Interviewer: The target is menaquinone-dependent protoporphyrinogen oxidase from Marinilabiliaceae: MKTAIIYESKHGTTANVAQAISDGINDSVTELINLAKNEKTDLTQYDLIVLGASIHAGKIGKNMKKFINKNIITLLEKPIALFICFMNDIEKELQFANAFPELLRNHAFASCYAGGEFKLEKMNFIEKIIIKRITGIRYSVSNINYDQIDQLISRISANILTNYHS

The starting minibinder is: SKEKRRRLRRLLMLLQLLMFAMFVRQMVKAIKKFKKIAKEAKKNKMSKKEVDDLVEDVMDDVEEDFGYDFDMFNFFLRKVLKREE

Here is the predicted structure of the unmutated complex.
Amino acid sequence: MKTAIIYESKHGTTANVAQAISDGINDSVTELINLAKNEKTDLTQYDLIVLGASIHAGKIGKNMKKFINKNIITLLEKPIALFICFMNDIEKELQFANAFPELLRNHAFASCYAGGEFKLEKMNFIEKIIIKRITGIRYSVSNINYDQIDQLISRISANILTNYHS
Amino acid sequence: SKEKRRRLRRLLMLLQLLMFAMFVRQMVKAIKKFKKIAKEAKKNKMSKKEVDDLVEDVMDDVEEDFGYDFDMFNFFLRKVLKREE
Repeated sequence: MKTAIIYESKHGTTANVAQAISDGINDSVTELINLAKNEKTDLTQYDLIVLGASIHAGKIGKNMKKFINKNIITLLEKPIALFICFMNDIEKELQFANAFPELLRNHAFASCYAGGEFKLEKMNFIEKIIIKRITGIRYSVSNINYDQIDQLISRISANILTNYHS
Repeated sequence: SKEKRRRLRRLLMLLQLLMFAMFVRQMVKAIKKFKKIAKEAKKNKMSKKEVDDLVEDVMDDVEEDFGYDFDMFNFFLRKVLKREE
């Protein structure tokens, strides 16, 4: 049993979620593939695929978009789980619908709203002073939903066990 | 009420300064990326197609980076507005 976790991460948050999912799956060999590092793989070798996208101003990254378009037929032939990383909780369902094609969303056996992070260490000194002045925040902000991630891990593990016994 | 209005005006000015600072940072990053493409294109004698592909990649990266900052700015704006309710 071999599982691919395919994601696009420039800021590390989506990579950390992908790693947490990998660490939580015990009944499958997992492989982490970051499309932001131009990593490539042969999808035919995997029995289950997890796709993870980061949302920025309502859009997913270019590499994930190209990957889905290139591989849509193969993806629809395999068990698929989806997750998004985002900070706009109000529009999360719209962002999910814009992130993944309807055919892929309907095909997926599980979906996860993983939340997100803003990493303030990438801001300059002036930005940090202003942010601290208006909000009191000095450190990175994290709204990662670990309960949702744990539920996704459980759904993936259940799918793996079902495939093992069939 | 006059104190609350003055505090809100100051916060909006600080938010505007934050937006401007974030914009400048992203523009500097973009300029550096385009300068790197120009240097590599000359050094490696890249074709027009190869240069166009790299420019497209940088433009996509710039758009994504601005999107990240936009989401961050909106997150802080909502937090400030909720606090001032």

Where do they meet?

Designer: Binder helix 1 lies along the target's E127 to I134. Helix 2 crosses the target's K10, K62, H56 and F118. All structures here are modeled, so every binding effect is a prediction.

Interviewer: In the binder, do E to K at position 64, Y to P at 68 and D to E at 71 help or hurt?

Designer: They hurt predicted binding badly, leaving no reliable pose. Proline may disrupt helix 2, and lysine would oppose target K10, formerly a salt-bridge partner.

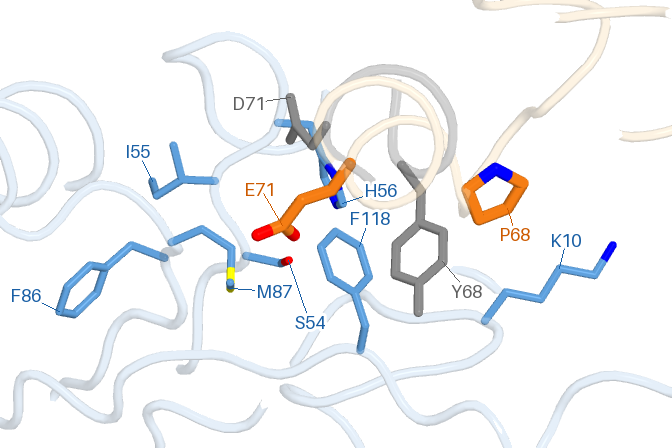
D71E and Y68P near target H56 and F118, with old side chains gray, new ones orange and target residues blue. Throughout, dashed lines are the polar contacts of just the one model drawn; the description keeps to bonds found in a majority of the models.

Interviewer: Are L to D at 11, A to L at 21, E to M at 64 and M to Y at 72 bad news?

Designer: No, predicted binding rises, making this the incumbent. On helix 2, Y72 adds target M87 to its packing, while M64 removes a charge near target E8. Either could contribute.

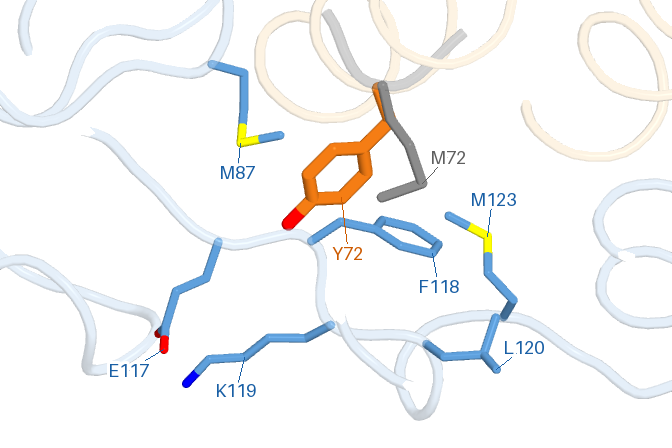
M72Y beside target M87, F118 and M123.

Interviewer: Is L to T at 18 with Y to K at 72 worth synthesizing?

Designer: No, it is predicted to bind far worse. T18 keeps its partners, but K72 loses target M87 and M123, bringing charge to a greasy patch.

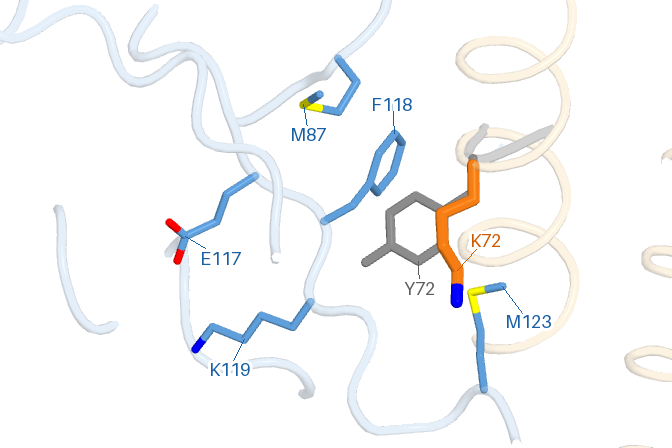
Y72K beside target M87, F118 and M123.

Interviewer: True or false: R to T at 25, G to F at 67 and F to Y at 76 weaken predicted binding.

Designer: True, sharply, in the prediction. No dependable pose emerges, so the cause is unclear. Previously, R25 paired with target E127, G67 hydrogen-bonded to target A57, and F76 sat among nonpolar side chains.

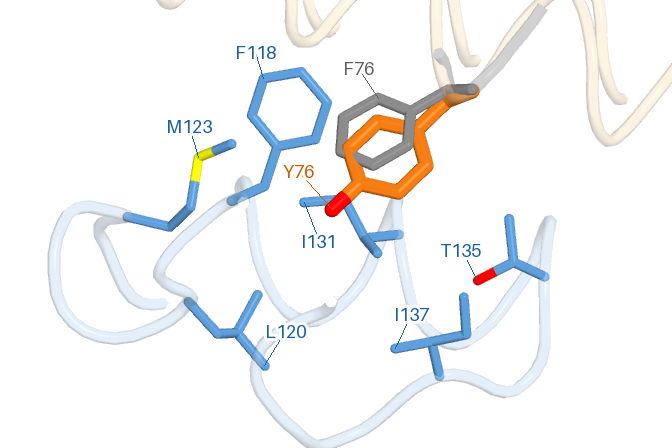
F76Y among target F118, I131 and I137.

Interviewer: Do L to F at 21, D to K at 60 and F to V at 70 leave affinity intact?

Designer: No, predicted affinity plunges. F21 packs more closely, but position 60 loses its salt bridge to target K62 and may now repel target K66.

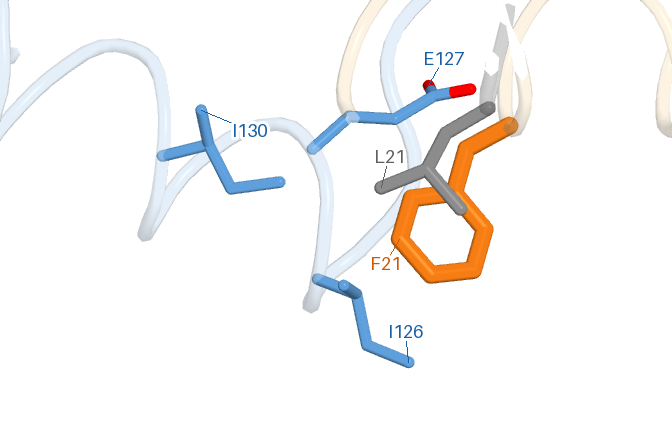
L21F beside target I126, E127 and I130.

Interviewer: Do L to A at 14, L to T at 18, D to S at 60 and Y to W at 72 help or hurt?

Designer: They hurt greatly in the model. A14 loses target I134, S60 cannot form a salt bridge, and W72 exchanges target M123 for E117. The blame could be shared.

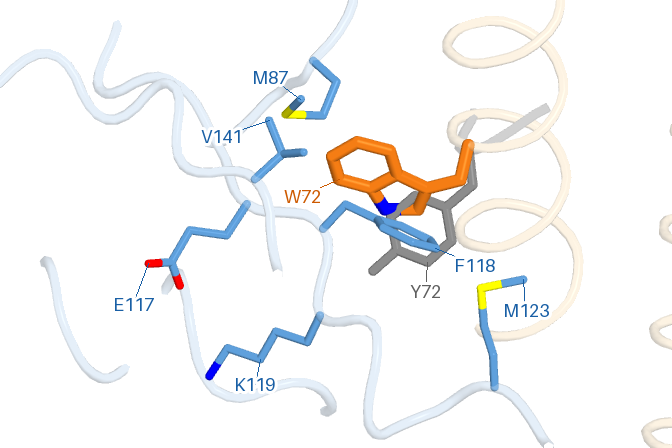
Y72W beside target M87, E117 and F118.

Interviewer: Are R to G at 25, F to Y at 75 and K to F at 79 bad news?

Designer: Yes, predicted binding suffers heavily. Both new rings find packing partners, but glycine gives up the salt bridge to target E127 and may loosen helix 1.

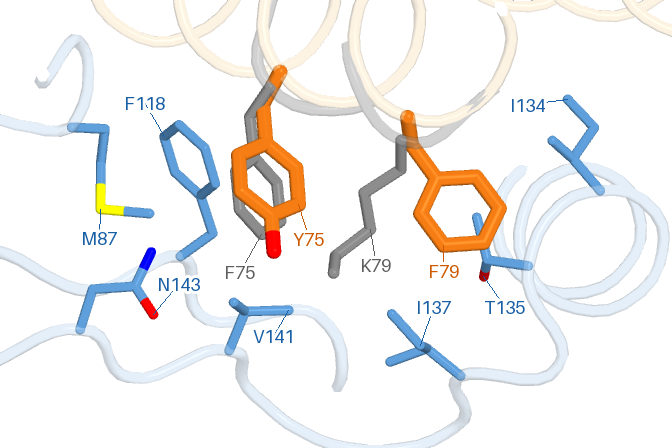
F75Y and K79F near target M87, F118 and I134.

Interviewer: Is D to F at 11 with Y to Q at 68 worth synthesizing?

Designer: Likely yes: predicted binding improves, and it becomes the incumbent. F11 still touches target I134. Q68 keeps target H11 and H56 but loses a hydrogen bond to S54. These contacts don't explain the gain.

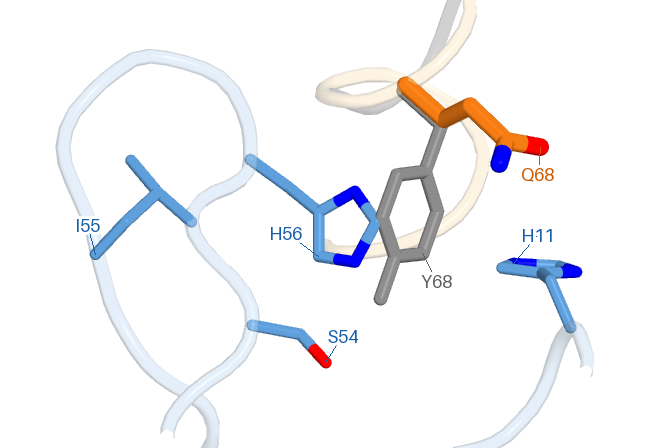
Y68Q beside target H11, S54 and H56.

Interviewer: True or false: L to Y at 17, R to Q at 25, R to E at 78 and V to W at 80 weaken predicted binding.

Designer: True, it is predicted to bind less well. Q25 reduces the salt bridge with target E127 to a hydrogen bond, and bulky W80 only grazes target I134, where valine packed.

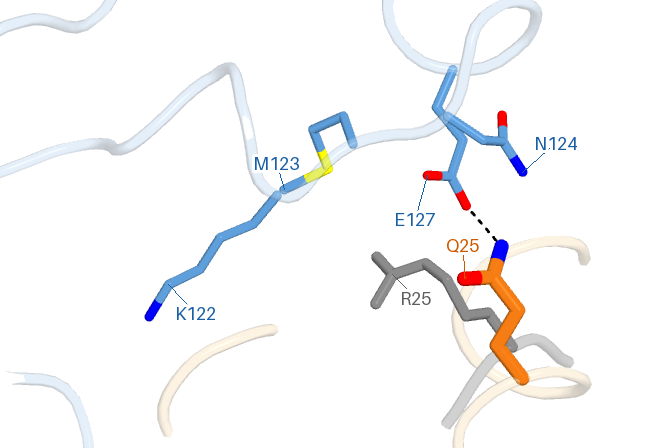
R25Q near target E127.

Interviewer: Do F to D at 11, I to K at 31 and F to W at 75 leave affinity intact?

Designer: Predicted affinity actually increases, giving a new incumbent. D11 retains target I134, and K31 makes no lasting contact. W75 meets the same target residues as phenylalanine, perhaps filling the space better, though its effect isn't isolated.

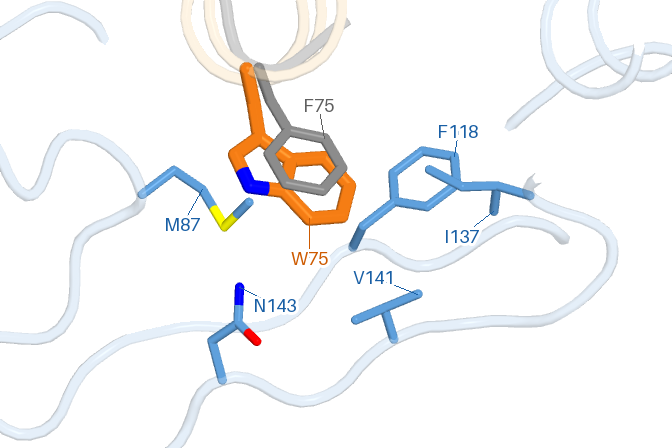
F75W among target M87, F118, I137 and V141.

Interviewer: Do Q to E at 68, D to I at 69 and Y to V at 72 help or hurt?

Designer: They hurt, by prediction. E68 loses target H56. V72, probably too short, keeps only target F118 and cannot replace tyrosine's hydrogen bonds to the backbone of target E117 and K119.

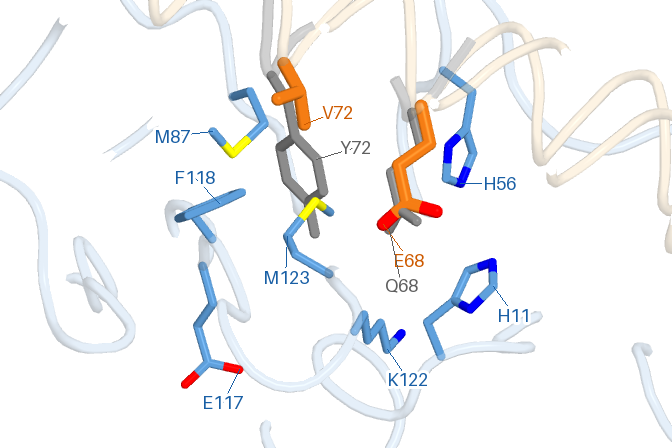
Y72V and Q68E near target H11, H56 and F118.

Interviewer: Are R to K at 25 and E to D at 56 bad news?

Designer: Yes, modeled binding suffers. K25 keeps the salt bridge to target E127 but not the packing, and the shorter D56 loses its bridge to target K66. Preserving charge seems insufficient.

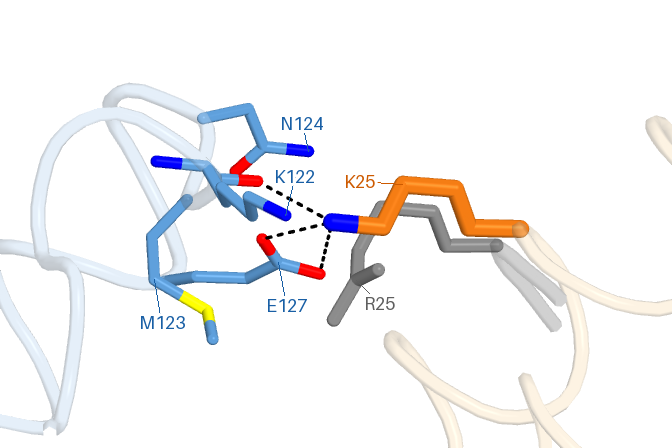
R25K near target K122 and E127.

Interviewer: Is R to Q at 25 with R to K at 78 and V to T at 80 worth synthesizing?

Designer: No, its predicted binding is weaker. Q25 again lacks the salt bridge, K78 only brushes target I90, and T80 trades packing on target I134 for a hydrogen bond to its backbone.

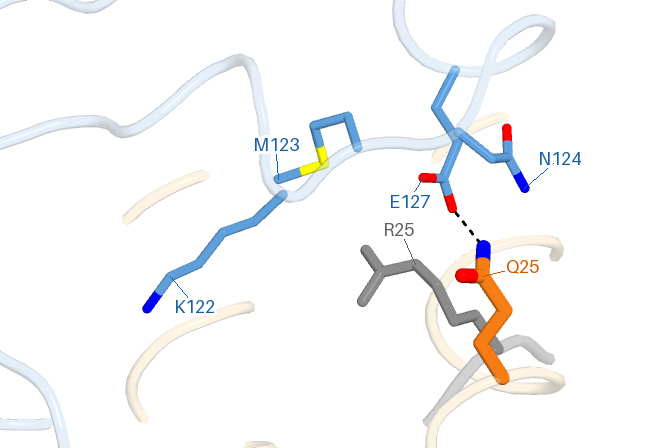
R25Q near target M123 and E127.

Interviewer: True or false: F to M at 23, E to R at 63 and E to Q at 85 weaken predicted binding.

Designer: False, predicted binding is about equal, so the incumbent stays. Positions 23 and 85 sit off the interface. R63 replaces a salt bridge to target K59 with a hydrogen bond to target I60's backbone, possibly an even trade.

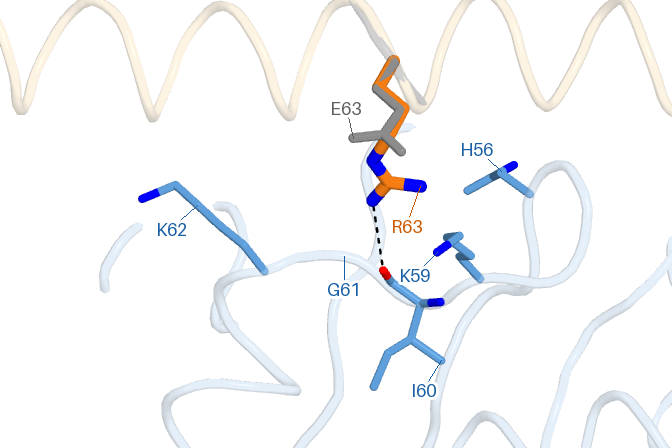
E63R near target K59 and I60.

Interviewer: Do L to M at 21, F to I at 70, W to R at 75 and V to I at 80 leave affinity intact?

Designer: No, predicted affinity drops steeply. The other swaps keep their partners, but charged R75 scarcely reaches the nonpolar patch tryptophan covered, making it the likeliest cause.

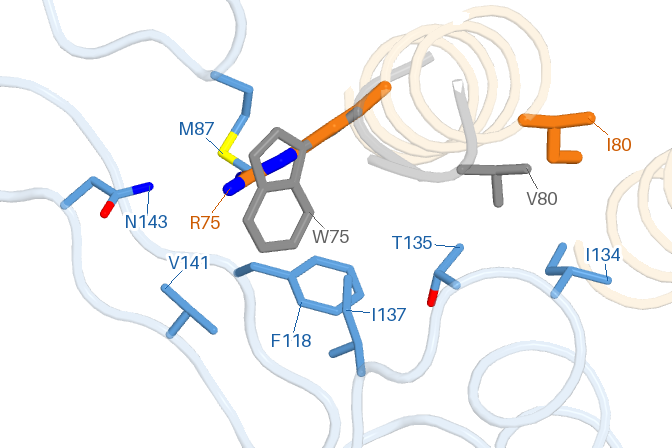
W75R and V80I near target M87, F118 and I134.

Interviewer: Which design is best overall?

Designer: The variant that introduces W75, predicted with a confident interface to bind far better than the start. It also carries D11, L21, K31, M64, Q68 and Y72: SKEKRRRLRRDLMLLQLLMFLMFVRQMVKAKKKFKKIAKEAKKNKMSKKEVDDLVEDVMDDVEMDFGQDFDYFNWFLRKVLKREE

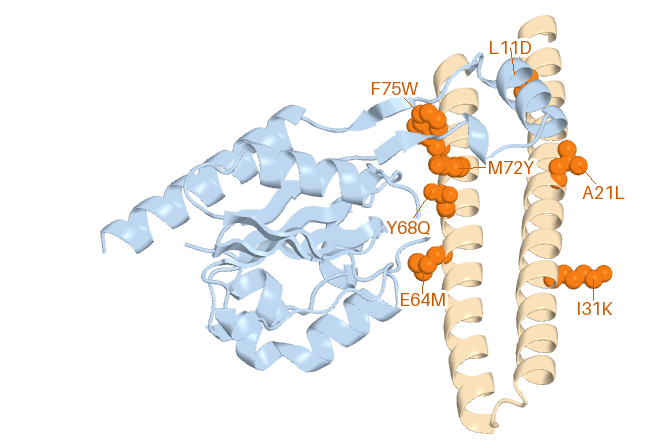
The final complex, target pale blue and binder pale orange, with side chains that differ from the start as orange spheres.

Interviewer: What does this target want from a binder?

Designer: The predictions favor aromatics on helix 2, namely Y72, W75 and F76, over the target's M87, F118 and I137. They favor leucines at 14, 15, 17, 18 and 21 along the target's I126 to I134, with V80 also against I134.

Around that core, they favor R25 facing target E127, acids at 56, 57 and 60 near target K62 and K66, and uncharged M64 and Q68 by target H56. Positions 11 and 63 appear tolerant.

They disfavor positive charge at 60, 72 or 75, a small residue at 72, replacing R25, and proline within helix 2. Because swaps come in groups, each single-position preference remains an inference.